# Binder changes against the DMP19 C-terminal domain

The target is the bacterial DNA mimic protein DMP19 C-terminal domain-containing protein.

Target sequence: MTNNEIIEKKYAEAVVGIKTEWFNEVNSNWYNYIMELPVDLQTTYLVVVLHNQIFNGGFHQYFINGYGQFASETIDALKRIGASKRAKNLNDAFEIVNTENDIDFVFREKLMSKEINKLFKEDDLFDPLDELDTQYYNEEKEDIEELLGNYLRKL

Starting binder, a 74-residue minibinder: MSEKKEEYINIIYEILLKNAAAFVFGKKEKLGELYAKLQNLLNKAKELEDDEDELSEIAYEIAEVAKEVIEELR

Folding the sequences together gives this model.
């Protein structure tokens, strides 16, 4: 099986139980579902959705669409597959968006209820996040398809 | 948000959700174009008023893009 085939198979398995209604809800159903996945499915989901969101709309899109509730766990997942520079990149973006320096639970609540004004109501974060997007795009040495695929083969 | 509007938003989310790996790792130029269309339709649906003509138009566009996604992934 190619890296692409392994990733697509694991991703499909990971998302089977996701309800699309969760994307617009201010509850923990989406978060709890992902956190309860086996580590291989969880790692696949977190890395794929980050990579998908950043290449299509950057870190701003990633956070606004609610995937930012997984930022801490996604940083860990990136380190786990060997994408340490992109993990730091996400950590830098996370610190910028977490303007009040909240603990993760509080940050997730504010994010999902759209209560982070600099992100949802103002344009303050576009330029600093756009700079981090450029860093993410340019980190071609961390081939995510290869790193994630190789990680999944070793399990 | 109207029941129809919410339904269309969820259909777009379903396509995006189930195909995220193919969209980001796919080597086909057409998949990139289809992803951009889906994001535009999602944004359009979120801002849509409860106008029957606009609701019918976006439903048609969603169906056409969904058909194209299925064909590209076969």
């Amino acid at each position: 099986m190619t890296n692409n085939e392994i990733i697509e198979k694991k991703y499909a398995e990971a998302v089977v139980g996701i309800k699309t209604e969760w994307f617009n809800e201010v509850n923990s159903n989406w978060y709890n579902y992902i956190m309860e996945l086996p580590v291989d499915l969880q790692t696949t989901y977190l890395v794929v959705v980050l990579h998908n969101q950043i290449f299509n709309g950057g870190f701003h899109q990633y956070f606004i669409n609610g995937y930012g509730q997984f930022a801490s766990e996604t940083i860990d997942a990136l380190k786990r597959i060997g994408a340490s520079k992109r993990a730091k990149n996400l950590n830098d973006a996370f610190e910028i968006v977490n303007t009040e320096n909240d603990i993760d639970f509080v940050f997730r609540e504010k994010l999902m209820s759209k209560e982070i004004n600099k992100l949802f109501k103002e344009d303050d974060l576009f330029d600093p996040l756009d700079e981090l997007d450029t860093q993410y795009y340019n980190e071609e040495k961390e081939d995510i398809e290869e790193l994630l695929g190789n990680y999944l083969r070793k399990l | 948000m109207s029941e129809k509007k919410e339904e269309y938003i969820n259909i777009i989310y379903e396509i995006l959700l189930k195909n995220a790996a193919a969209f980001v790792f796919g080597k086909k130029e057409k998949l990139g174009e289809l992803y951009a269309k889906l994001q535009n339709l999602l944004n359009k649906a979120k801002e849509l008023e409860d106008d029957e003509d606009e609701l019918s138009e976006i439903a048609y566009e969603i169906a056409e893009v969904a058909k194209e996604v299925i064909e590209e992934l076969r």

All structures and outcomes here are computed, not measured: binding was judged from predicted complexes and the scores of their interfaces.

## Helix 1, positions 21 to 25

Step 1 combined V to I at position 24 with F to P at position 25, and predicted affinity fell sharply against the incumbent, the starting binder. In the incumbent, both residues sat on helix 1, V24 against the target's H51 and N52, and F25 against its I7, H51, I144 and E145. The variant had no reliably predicted placement on the target. Proline disfavors helix interiors and lacks an aromatic ring, which may have contributed. The starting binder remained the incumbent.

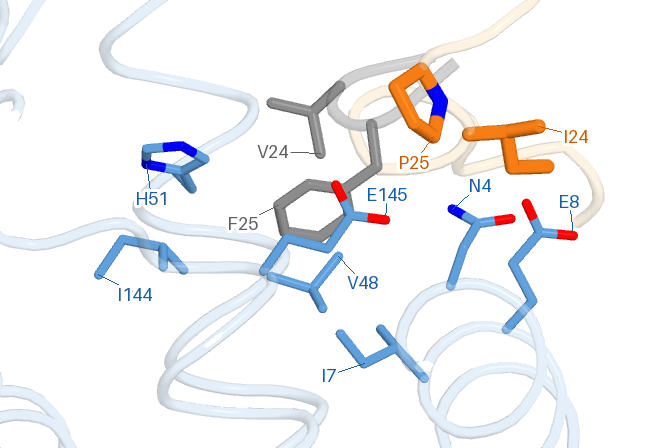
Close-up of V to I at position 24 and F to P at position 25, laid onto the earlier design's pose, with old side chains gray, new ones orange and target N4, I7, E8, V48, H51, I144 and E145 blue. These views use one predicted model apiece and draw its polar contacts as dashes; the text follows the consensus of the predictions, so the two can differ.

Step 2 made three changes on helix 1: A to L at position 21, F to Y at position 23 and V to I at position 24. It was a far poorer predicted binder. A21 had rested on the target's Y11, F23 had made only marginal contact with N52, and V24 had touched H51 and N52. No trustworthy interface was predicted afterwards. The added bulk of L21 may have been hard to fit, but the changes were not separated. The incumbent stayed.

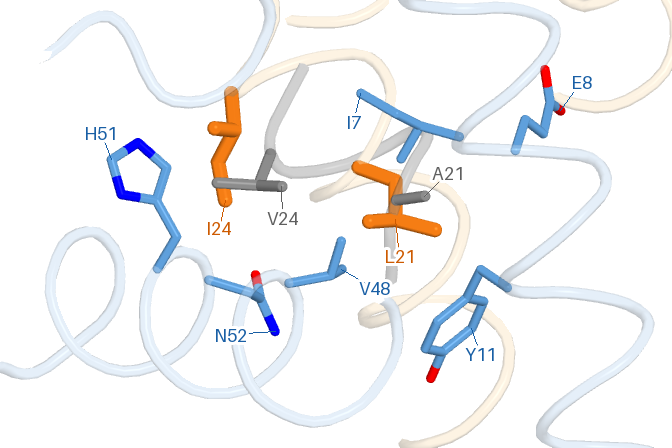
Close-up of A to L at position 21 and V to I at position 24, with target I7, E8, Y11, V48, H51 and N52.

## Helix 1 around position 17

Step 3 paired L to S at position 17 with K to M at position 27, in the loop after helix 1. The pair was expected to be a much weaker binder. L17 had met the target's V15, I18 and F23; S17 kept only F23, along with the backbone H-bond to Y11. K27's slight contact with E145 disappeared, and binder Y35 lost its H-bond to N52. Serine's small, polar side chain probably covered less of the nonpolar surface. The incumbent was retained.

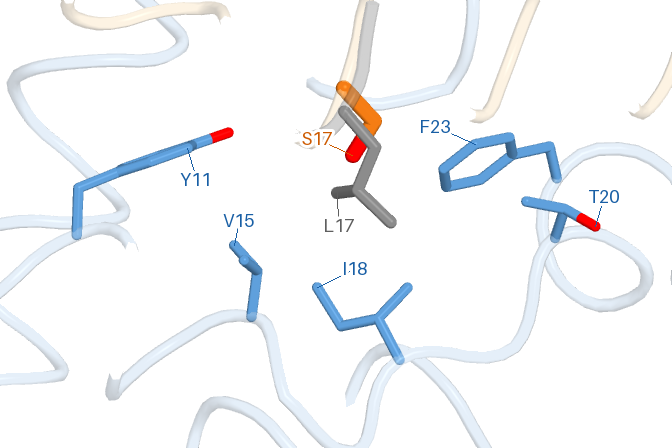
Close-up of L to S at position 17, with target Y11, V15, I18, T20 and F23.

Step 4 brought together Y to F at position 13, L to Y at position 17 and A to S at position 21. Predicted binding was reduced. F13 kept the target's F23 but lost T20. Y17 held the old contacts of L17, added T20 and formed an H-bond to the backbone of I18, while S21 stayed on Y11 and gained an H-bond to E8. The contacts grew overall, so they do not explain the decline. No change was carried forward.

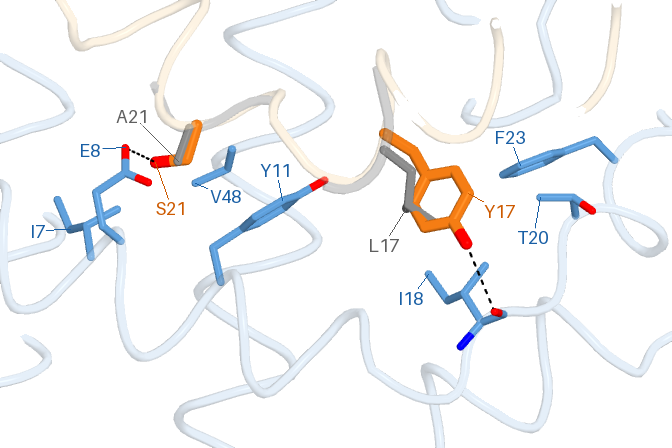
Close-up of L to Y at position 17 and A to S at position 21, with target I7, E8, Y11, I18, T20, F23 and V48.

Step 5 joined L to I at position 17 with F to Y at position 25, and predicted affinity was far lower. The incumbent's L17 covered the target's V15, I18 and F23, while F25 sat among I7, H51, I144 and E145. Neither new residue had a dependable predicted position. Tyrosine's added hydroxyl may have suited the nonpolar part of F25's surroundings poorly, though the pair leaves this unproven. The incumbent did not change.

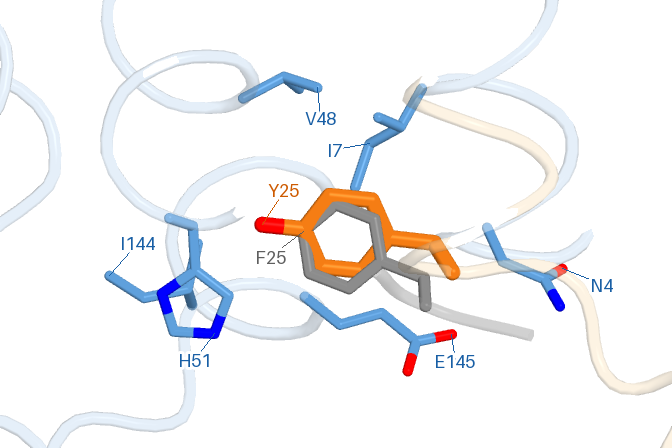
Close-up of F to Y at position 25, with target N4, I7, V48, H51, I144 and E145.

## Helix 1, positions 10 to 24, and helix 2

Step 6 changed N to L at position 10, A to D at position 20 and V to T at position 24, all on helix 1. It was a poorer predicted binder. L10 made fuller contact with the target's T20 and E21 than N10 had; D20 kept Y11 and added an H-bond to N52; T24 still touched H51 and N52. Unchanged L17, however, lost F23, and that lost nonpolar contact may be part of the reason. The incumbent held.

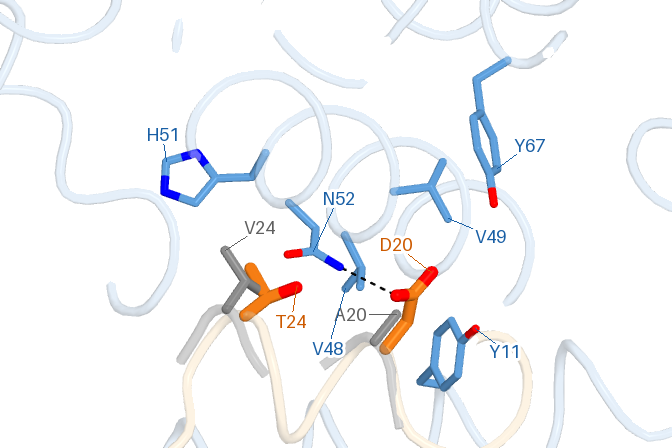
Close-up of A to D at position 20 and V to T at position 24, with target Y11, V48, V49, H51, N52 and Y67.

Step 7 made V to I at position 24 and, on helix 2, Q to N at position 39. Predicted affinity fell. I24 kept the target's H51 and N52 and also reached F55, while N39 exchanged a marginal contact with Q61 for one with N56. These contacts do not account for the loss. The incumbent was kept.

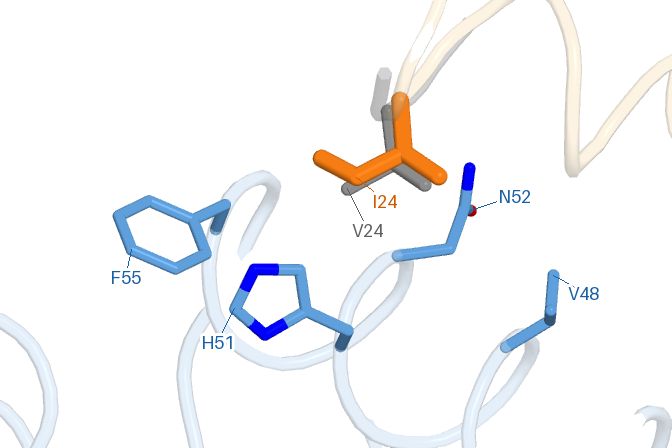
Close-up of V to I at position 24, with target V48, H51, N52 and F55.

Step 8 put E to P at position 14 and A to M at position 20, both on helix 1. The result was expected to be a far weaker binder. E14 had only grazed the target's T20, and A20 had lain against Y11; the new design gave no convincing predicted interface. Proline in the middle of a helix is a likely contributor, although the larger M20 could also matter. Neither change was adopted.

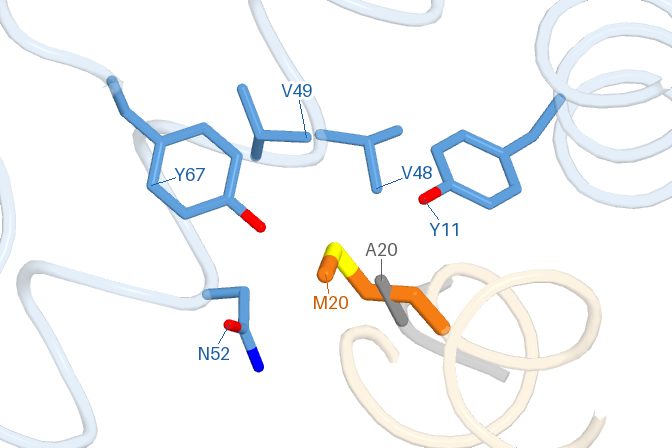
Close-up of A to M at position 20, with target Y11, V48, V49, N52 and Y67.

Step 9 used the same two positions, with E to L at 14 and A to H at 20. Predicted binding was greatly reduced. The earlier contacts, E14 lightly with the target's T20 and A20 with Y11, were replaced by no settled arrangement. Histidine is much larger than alanine and may have crowded the close approach to Y11. The incumbent stood.

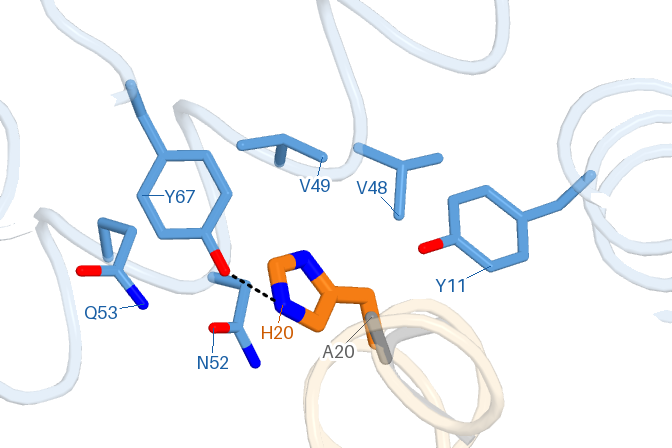
Close-up of A to H at position 20, with target Y11, V48, V49, N52, Q53 and Y67.

## Helix 1 at positions 13, 17 and 25

Step 10 combined Y to Q at position 13 with G to N at position 26. Predicted binding was essentially unchanged. Q13 retained Y13's contacts with the target's T20 and F23, and position 26 had no lasting target contact before or after. The preserved contacts fit the flat outcome. The incumbent was not replaced.

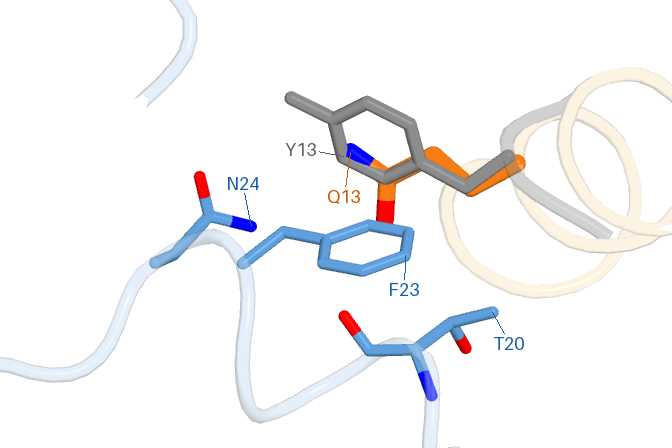
Close-up of Y to Q at position 13, with target T20, F23 and N24.

Step 11 made N to L at position 10 and F to Q at position 25, and was a far poorer predicted binder. N10 had made slight contact with the target's T20 and E21, and F25 had rested on I7, H51, I144 and E145. The variant's placement was not predicted with confidence. Glutamine is polar and has no aromatic ring, so it may have replaced F25 poorly. Neither change was kept.

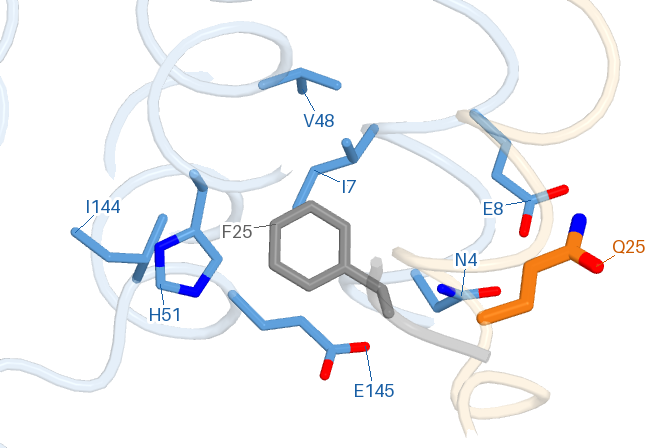
Close-up of F to Q at position 25, laid onto the earlier design's pose, with target N4, I7, E8, V48, H51, I144 and E145.

Step 12 assembled L to Y at position 17, F to Y at position 25 and K to R at position 27. Predicted affinity dropped sharply. The contacts of L17 with the target's V15, I18 and F23, those of F25 with I7, H51, I144 and E145, and K27's faint touch on E145 all gave way to an uncertain pose. The extra hydroxyl at position 25 is one possible cause, but the three changes cannot be told apart. The incumbent remained.

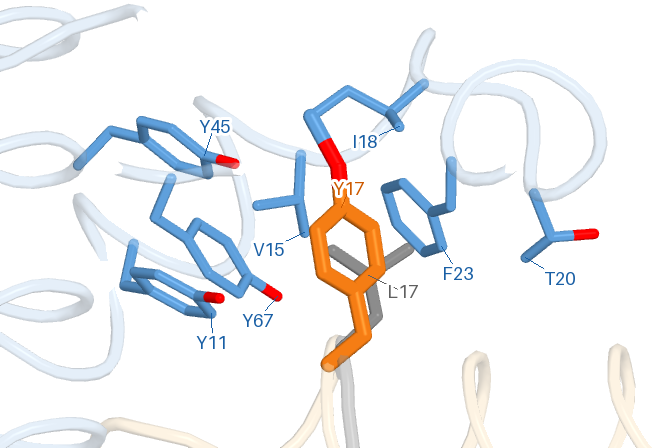
Close-up of L to Y at position 17, with target Y11, V15, I18, T20, F23, Y45 and Y67.

## Helix 1, positions 12, 17 and 22

Step 13 coupled L to F at position 17 with A to E at position 22, and was expected to be a weaker binder. F17 kept the target's V15, I18 and F23 and added T20, while Y13 lost T20. E22 touched the target's E8 more fully than A22 had. Two negative charges close together probably repelled each other. The incumbent was unchanged.

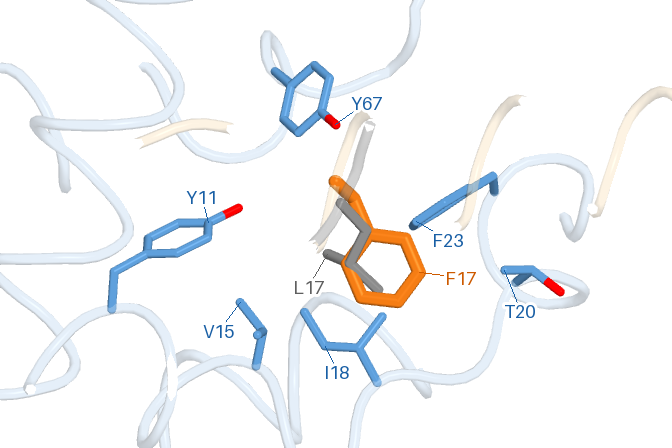
Close-up of L to F at position 17, with target Y11, V15, I18, T20, F23 and Y67.

Step 14 made I to A at position 12 and L to E at position 17. Predicted affinity rose, and both changes were carried into the new incumbent. Position 12 had no steady target contact in either design. E17 gave up the target's V15 but kept I18 and F23, and it gained contacts and H-bonds with Y45 and Y67. An acidic side chain can bond with tyrosine hydroxyls as leucine cannot, which may explain some of the gain.

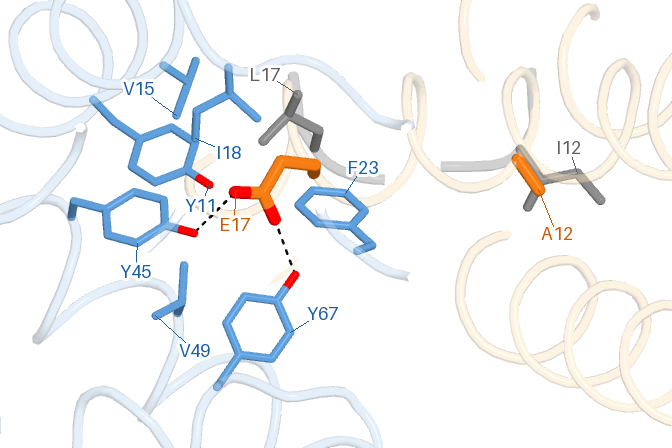
Close-up of I to A at position 12 and L to E at position 17, with target Y11, V15, I18, F23, Y45, V49 and Y67.

## Helix 1 with helices 2 and 3

Step 15 paired A to V at position 21 with A to G at position 59, on helix 3. It was a better predicted binder, and both changes joined the incumbent. V21 kept A21's contacts with the target's E8 and Y11 and added I7 and V48. Position 59 touched nothing on the target before or after. Valine's modest extra nonpolar surface probably helped, despite F25 losing I7 and Y35 losing N52.

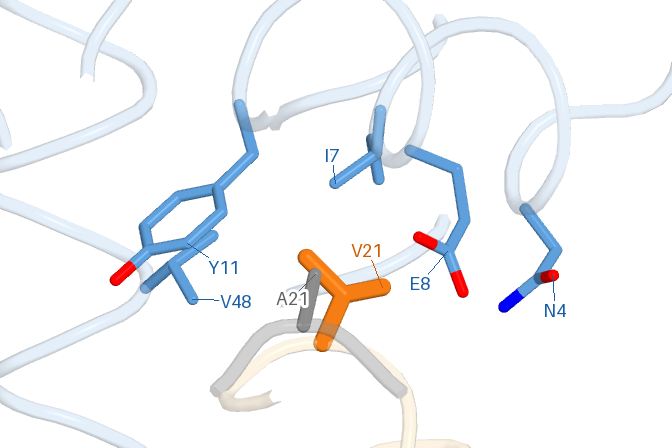
Close-up of A to V at position 21, with target N4, I7, E8, Y11 and V48.

Step 16 changed Y to M at position 13 and F to H at position 23 on helix 1, and K to Y at position 46 on helix 2. Predicted binding was improved, and all three changes were carried forward. M13 gave up T20 and N24, including an H-bond to N24, but kept F23 and met N65 and Y67. H23 gained an H-bond to N52 and contact with N56. K46 had faced the like charge of the target's K114; Y46 instead lay against K114 and I64 and formed an H-bond to N65. Removing that repulsion may have helped, though the three changes were not tested apart.

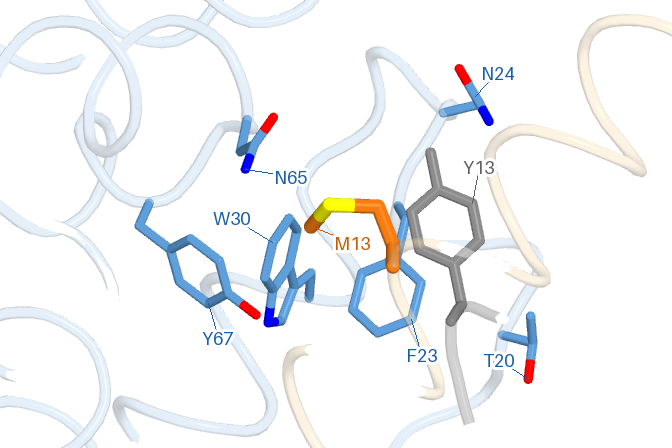
Close-up of Y to M at position 13, with target T20, F23, N24, W30, N65 and Y67.

## The complete interface

The design from step 16 was the overall best and was predicted to be a far stronger binder than the starting one, with a confidently modelled interface.

Final binder sequence: MSEKKEEYINIAMEILEKNAVAHVFGKKEKLGELYAKLQNLLNKAYELEDDEDELSEIGYEIAEVAKEVIEELR

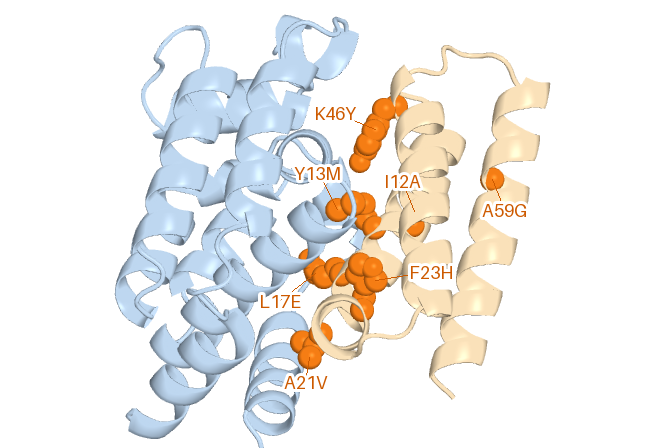
The whole final complex, with the target pale blue, the binder pale orange and the side chains that differ from the start shown as orange spheres.

## What this target wants from a binder

The predictions favor a binder whose helix 1 carries most of the interface, with helix 2 adding contacts at Y35, A36, Q39 and Y46.

Position 17 favored an acidic side chain that could bond with the target's Y45 and Y67. S, I, Y and F there all appeared in weaker predicted designs, but always beside other changes. Position 25 favored F, near the target's H51, I144 and E145; P, Y and Q each came with a large predicted loss, never in isolation.

Size seemed to matter at positions 20 and 21. A was retained at 20, where D, M and H all belonged to losing combinations. V at 21 did well beside a change that made no target contact, whereas S and L appeared in poorer combinations. V was also retained at 24, since neither I nor T accompanied a gain.

Position 13 was more tolerant: Q left the prediction about level, and M was part of an improved set. H at 23 and Y at 46 belonged to that same set, so their separate worth is unknown.

The predictions advise against proline within helix 1, and against placing like charges together, such as an acid at position 22 near the target's E8 or a lysine at position 46 near its K114. They also caution that more contacts do not guarantee stronger predicted binding, as steps 4 and 7 showed.